A nanobody against the ribonuclease P protein of Flavobacteriales

The starting design is a 125-residue nanobody with no well-defined position on its target, the protein component of ribonuclease P from Flavobacteriales. All structures and outcomes described here are computed predictions, and none comes from an experiment.

Target sequence: MNQKYPTKEKLKQKREIDLLFGKGKWLTCGNLRVISIDLDKKPQEGLIVENQKVGVSVSKRYFKKAVHRNRIKRQLREVYRLNKSVFTTVFGAHSLSMIFWVSSEMPKDFKSLEQNFISLCKSKK

Starting nanobody: EVQLVESGGGLVQPGGSLRLSCAASGFDLDEYSMSWVRQAPGKGLEWVATILSIFGLKYYVDSVKGRFTISRDNAKKSLYLQMNSLRAEDTAVYYCARNADDGYTPGGGIKYDHRGQGTLVTVSS

The two are predicted to dock like this:
Amino acid sequence: MNQKYPTKEKLKQKREIDLLFGKGKWLTCGNLRVISIDLDKKPQEGLIVENQKVGVSVSKRYFKKAVHRNRIKRQLREVYRLNKSVFTTVFGAHSLSMIFWVSSEMPKDFKSLEQNFISLCKSKK
Amino acid sequence: EVQLVESGGGLVQPGGSLRLSCAASGFDLDEYSMSWVRQAPGKGLEWVATILSIFGLKYYVDSVKGRFTISRDNAKKSLYLQMNSLRAEDTAVYYCARNADDGYTPGGGIKYDHRGQGTLVTVSS
């Protein structure tokens, strides 16, 4: 499975974001949360995606400065990119998802972030 | 200190309109999801509407969809509820509330960490 994160996999369209937050399901593990909807399991009339779409976010309530939020977002994209195969298997090949960092502290290091990400994926029922 | 102060309630005939306002202080309004909740006489608290901190997404209980509009003005530190086509069953004390959960969840299962004193809306002929 390739480890790229191309533009077609980025969640950006308002209709898809509205659907995700309206009908998606939350999963939390450690300092990560994800909201996700699998369109193969919950088809939506008039909406077909060719591939999974993933977005990342960090709230201003945790980090006031954009430079800190953007650094965390880049780490979230990297951990997704390197672990895409497990994420896809768990959440579905035609899913919409958004990944959140939900702590006021920066990730300690990339290894601990990656272990948190993998644990999040394994915690899905 | 976080404070929320509602205003704009009153007596209105069925079919009429009111606009509720909530003055927020002690926090940045755009960093939190915000809700309107209401309590009819002798009844429990009912969720009415939420505006999410992310993308400004708006959600409503089914009974008010198409009639009520939640909005906010971050510069004025104010949250609003525009209520149109009012019905007798909309009679309640309306509260402005700050969502405690950073999970961006709309709906009646969320917890609030701050709520104002309320403003009474009476819809009667």

Residues are numbered sequentially along each chain, without an antibody numbering scheme. Every mutation is made in the parent, the best nanobody so far.

The first mutant changes leucine 52 to tyrosine in CDR2, and predicted binding is reduced. A branched aliphatic side chain becomes a larger aromatic one, but neither design docks reliably enough for contacts to explain the result.

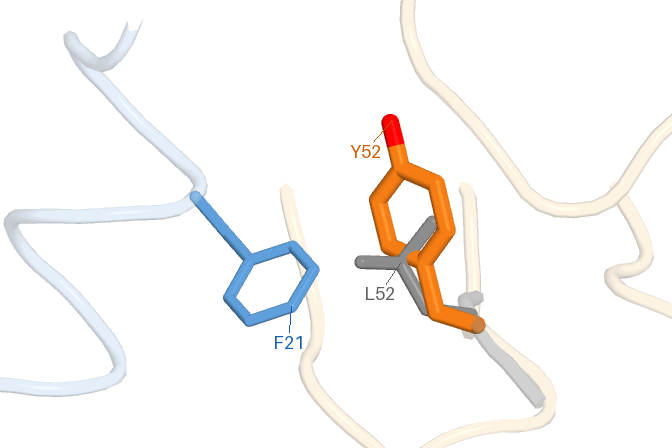
Leucine 52 to tyrosine near target Phe21, with the old side chain gray, the new one orange and the target blue. Here and below, any dashes link polar atoms that lie close in one sampled model; the text goes by what most predictions agree on, which may be fewer bonds.

Changing tyrosine 59 to glutamate, also in CDR2, reduces predicted binding. A ring gives way to a negative charge, and the nanobody's placement remains uncertain.

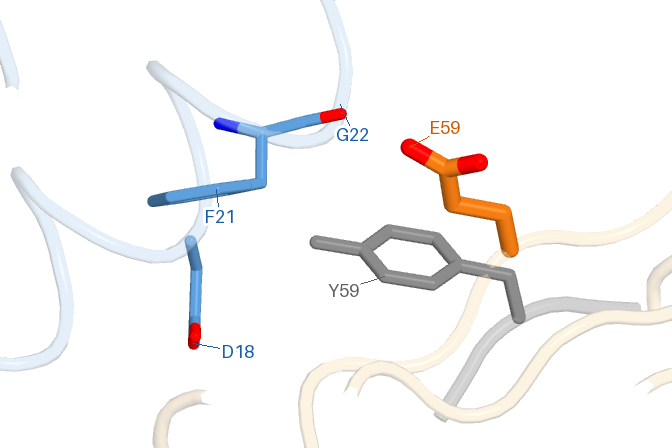
Tyrosine 59 to glutamate, with target Asp18, Phe21 and Gly22.

In CDR3, aspartate 101 to threonine is paired with tyrosine 104 to arginine. Predicted binding is reduced. The loop becomes more positive, which may suit a target rich in lysine and arginine poorly, although there is no dependable interface to confirm this.

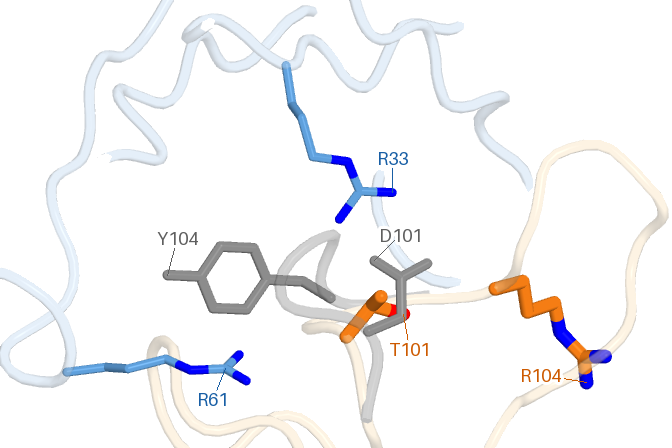
Aspartate 101 to threonine and tyrosine 104 to arginine near target Arg33 and Arg61, with the old binder laid onto the new pose.

With aspartate 30 to glutamate in CDR1 and threonine 105 to leucine in CDR3, predicted binding is reduced. Both side chains grow, the docking stays unresolved, and the cause is unclear. The starting design remains the parent.

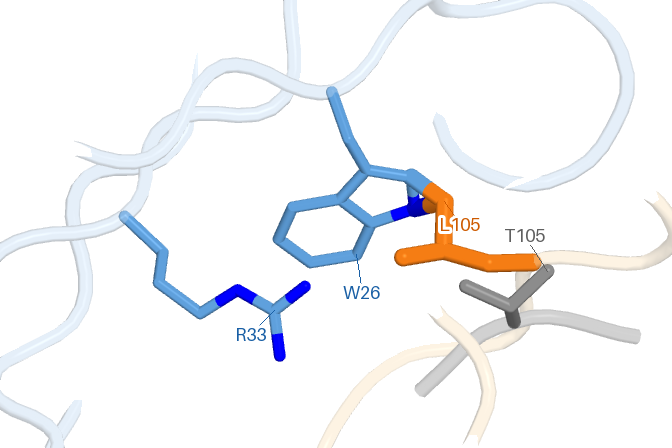
Threonine 105 to leucine, with target Trp26 and Arg33.

The next mutant changes aspartate 102 to isoleucine and glycine 103 to serine in CDR3. Predicted binding is greatly improved, and the nanobody now takes a definite position. Its Ile102 rests against Trp26 and Phe100 on the target's strands, while its Ser103 touches Trp26 and hydrogen-bonds to target Arg33. An aromatic surface plausibly accepts a hydrocarbon more readily than a carboxylate, and serine may also steady the loop by replacing a flexible glycine. Their separate contributions are unknown, and both are carried forward.

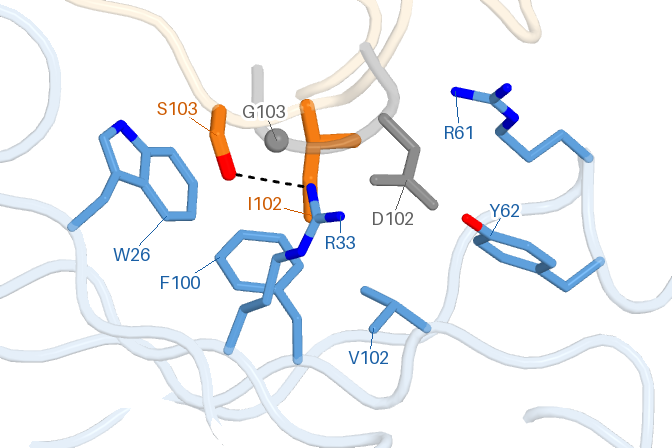
Aspartate 102 to isoleucine and glycine 103 to serine, among target residues including Trp26, Arg33 and Phe100.

Tyrosine 32 to tryptophan in CDR1, together with aspartate 101 to alanine in CDR3, greatly reduces predicted binding. In the parent, Tyr32 lies against target Arg61 and Asp101 forms a salt bridge with target Arg33. The mutant no longer docks reliably. Alanine cannot pair with a charge, and tryptophan may be too bulky for the tyrosine's place, so either could be responsible.

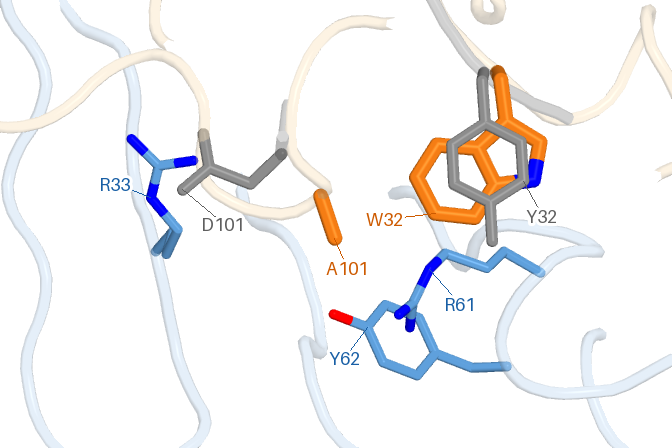
Tyrosine 32 to tryptophan and aspartate 101 to alanine, with target Arg33, Arg61 and Tyr62.

On changing leucine 52 to valine, predicted binding is greatly reduced. The parent's leucine meets Phe21 on a target helix, whereas the valine mutant has no settled placement. Valine is also hydrophobic but one carbon shorter, which suggests that reach and shape matter here.

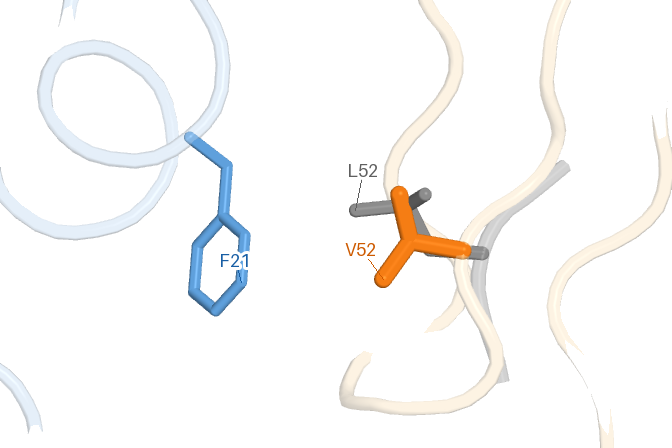
Leucine 52 to valine beside target Phe21.

Changing tyrosine 104 to phenylalanine in CDR3 improves predicted binding. Both residues hydrogen-bond to target Trp26 through their backbone, so the contacts do not explain why removing the hydroxyl helps. The Phe104 mutant becomes the parent.

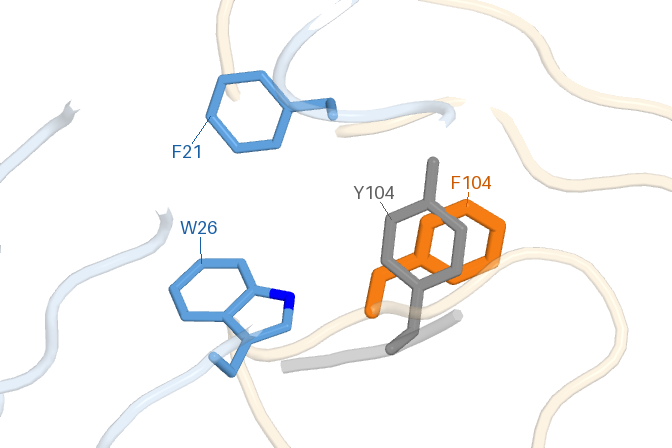
Tyrosine 104 to phenylalanine, with target Phe21 and Trp26.

Serine 33 to asparagine in CDR1 is combined with isoleucine 110 to threonine in CDR3, and predicted binding is improved. Neither position touches the target consistently, before or after. Elsewhere, the nanobody's Ile54 takes over from its Phe55 in packing against target Met98, which hints at an indirect adjustment of the loops. Both mutations are kept, though neither can be credited alone.

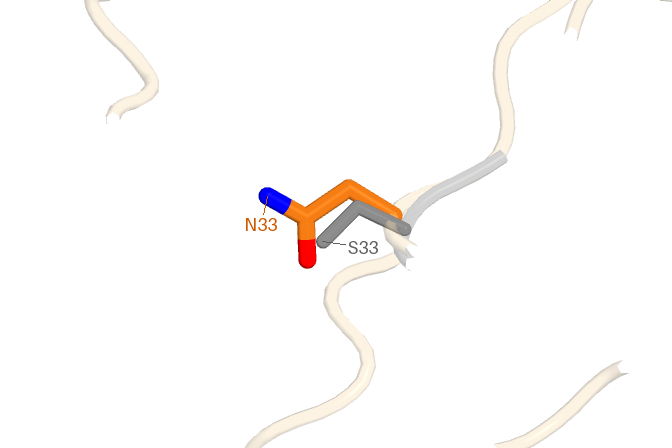
Serine 33 to asparagine, with no target residue close enough to be drawn.

For tyrosine 59 to lysine with isoleucine 102 to aspartate, predicted binding is greatly reduced. The parent's Tyr59 lies against target Phe21 and Gly22 and hydrogen-bonds to the Asp18 side chain and the backbone of Asp18 and Gly22. Lys59 still reaches Phe21 and the Asp18 backbone and forms a salt bridge with Asp18, but loses Gly22. In CDR3, Ile102 by now nestles against target Arg61, Phe100 and Val102. Asp102 exchanges that packing for a salt bridge with Arg61, and neighboring Ser103 loses its hydrogen bond to target Arg33. The new charge pairs apparently fail to repay the lost fit, perhaps because charged groups are costly to draw out of water.

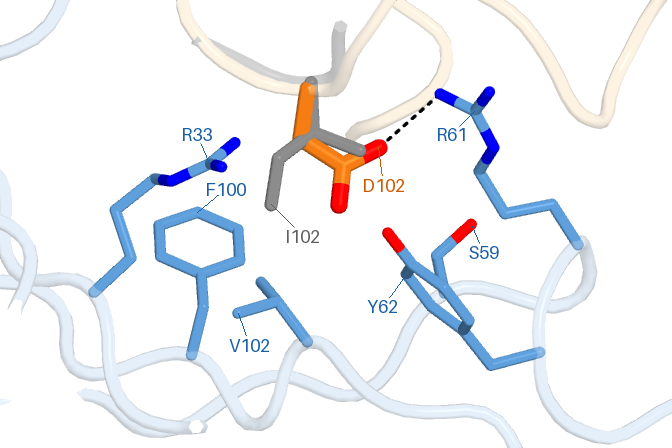
Isoleucine 102 to aspartate, among target residues including Arg61, Phe100 and Val102.

The single mutation of tyrosine 59 to asparagine greatly reduces predicted binding. Asn59 only grazes target Gly22, giving up the tyrosine's hydrogen bonds and its packing against target Phe21. The nanobody's Phe55 regains contact with target Met98, without making up the loss. A short polar side chain seems unable to replace a ring that both covers the helix and carries a hydroxyl to it.

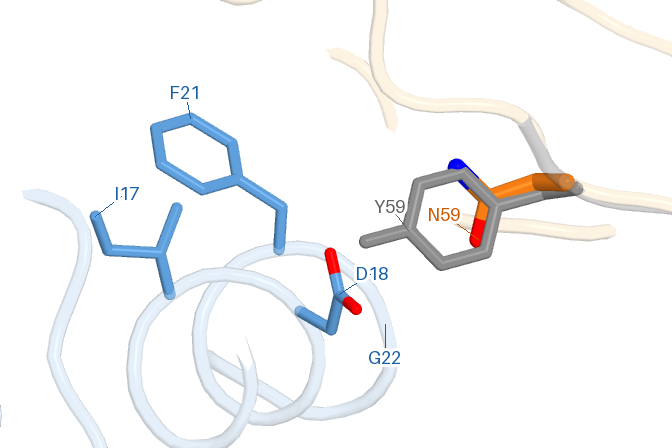
Tyrosine 59 to asparagine, with target Ile17, Asp18, Phe21 and Gly22.

Aspartate 30 to glutamate is next paired with leucine 52 to glycine. Predicted binding is greatly reduced. The salt bridge from Asp30 to target Lys60 and the packing of Leu52 against target Phe21 both vanish, and neither replacement holds a steady contact. The nanobody's Ile54 also parts from target Met98, and its Leu57 from target Ile17. Its Glu31 gains a backbone hydrogen bond to target Arg61 but stops packing against Lys64. Removing the leucine side chain probably loosens CDR2, in keeping with the valine result, though the longer acid may contribute.

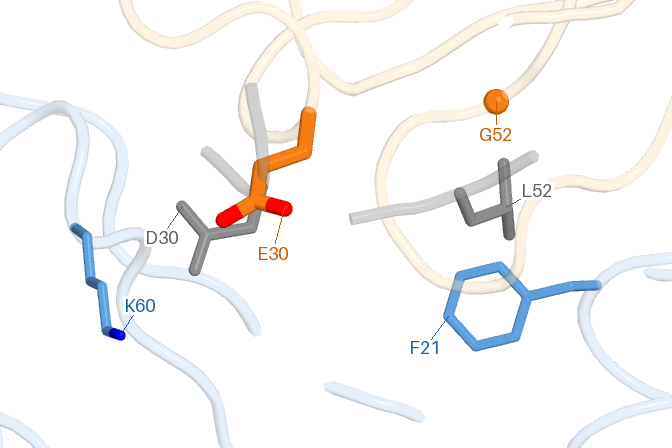
Aspartate 30 to glutamate and leucine 52 to glycine, with target Phe21 and Lys60.

When phenylalanine 104 to tyrosine accompanies threonine 105 to isoleucine, predicted binding is greatly reduced. The backbone hydrogen bond from position 104 to target Trp26 survives, while the light touch of Thr105 on that tryptophan disappears. Undoing the earlier favorable mutation likely accounts for some of the loss, but these small contact changes do not explain its size.

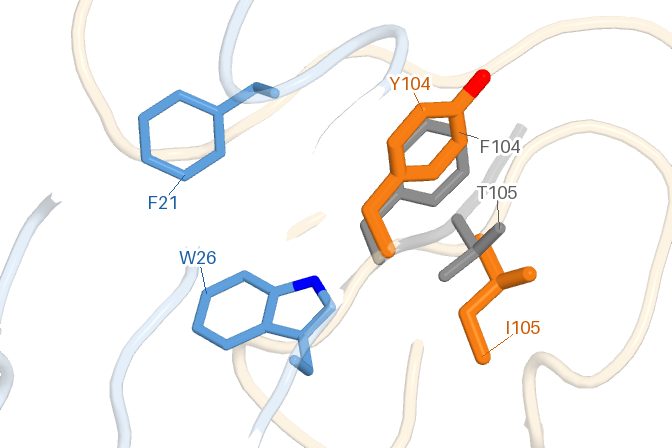
Phenylalanine 104 to tyrosine and threonine 105 to isoleucine, with target Phe21 and Trp26.

Glutamate 31 to tryptophan in CDR1, with asparagine 99 to glutamine in CDR3, leaves predicted binding essentially unchanged. Like the glutamate, Trp31 lies along Lys60, Arg61 and Lys64 of a target loop, but it lacks the salt bridge to Lys64. Gln99 gives up the asparagine's faint contact with target Arg61. That salt bridge may be dispensable, or the broad indole ring may compensate for it. The parent is retained.

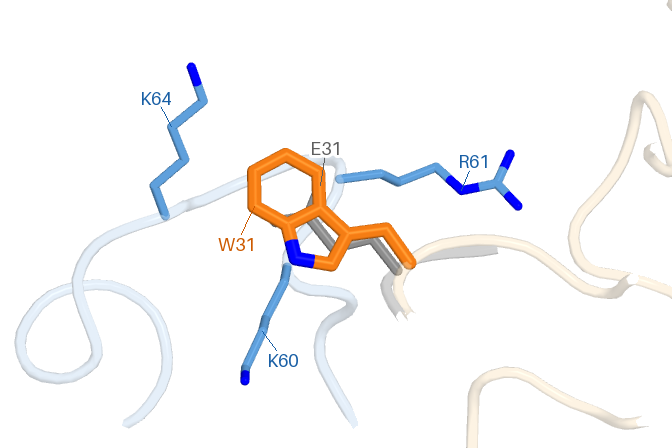
Glutamate 31 to tryptophan, with target Lys60, Arg61 and Lys64.

Combining tyrosine 32 to glutamine with phenylalanine 104 to tyrosine greatly reduces predicted binding. Gln32 only brushes target Arg61, against which the tyrosine ring lies in the parent, and the nanobody's Glu31 and Ile102 also stop packing against that arginine. Its Ile54 loses target Phe100, although Tyr59 gains packing against target Asp18 and position 104 keeps its backbone bond to target Trp26. The ring at 32 may help hold the arginine between CDR1 and CDR3, but its effect cannot be separated from the reversal at 104.

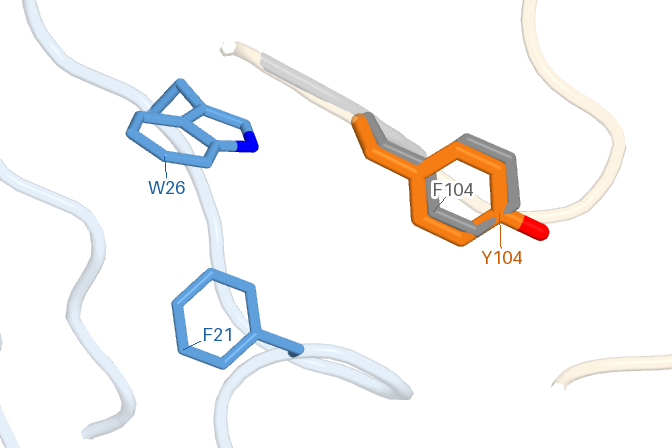
Phenylalanine 104 to tyrosine, with target Phe21 and Trp26.

The best design overall carries serine 33 to asparagine, aspartate 102 to isoleucine, glycine 103 to serine, tyrosine 104 to phenylalanine and isoleucine 110 to threonine. Its predicted binding is greatly improved over the start, and its interface is modelled with confidence.

Final nanobody: EVQLVESGGGLVQPGGSLRLSCAASGFDLDEYNMSWVRQAPGKGLEWVATILSIFGLKYYVDSVKGRFTISRDNAKKSLYLQMNSLRAEDTAVYYCARNADISFTPGGGTKYDHRGQGTLVTVSS

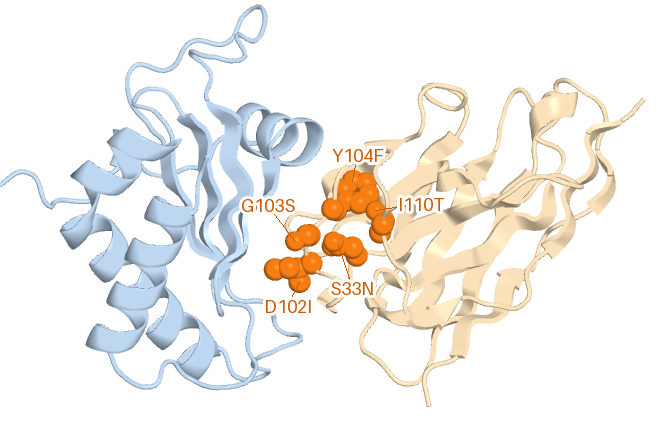
The final complex, with the target pale blue, the nanobody pale orange and side chains that differ from the start as orange spheres.

The predictions favor a binder that engages a helix, the strands and a basic loop of this target together. At the helix bearing Ile17 and Phe21, they favor a hydrophobic CDR2 built from Leu52, Ile54, Phe55 and Leu57, with Tyr59 supplying both a ring and hydrogen bonds. On the strands, they favor a mixed CDR3: nonpolar Ile102 against target Phe100, acidic Asp101 and small, polar Ser103 at target Arg33, and Phe104 with its backbone bonded to target Trp26. At the loop, the binder's Asp28, Asp30 and Glu31 pair with target Lys60 and Lys64, while its aromatic Tyr32 rests against Arg61. Position 31 appears tolerant, and Asn33 and Thr110 are favored as a pair without steady contact of their own.

The clearest things to avoid, by these predictions, are shortening or enlarging Leu52, replacing Tyr59 with a short polar or charged residue, and restoring the hydroxyl at 104. Paired mutations also caution against disturbing Tyr32 or Asp101, and against trading the nonpolar packing at 102 for a salt bridge, even on so basic a target.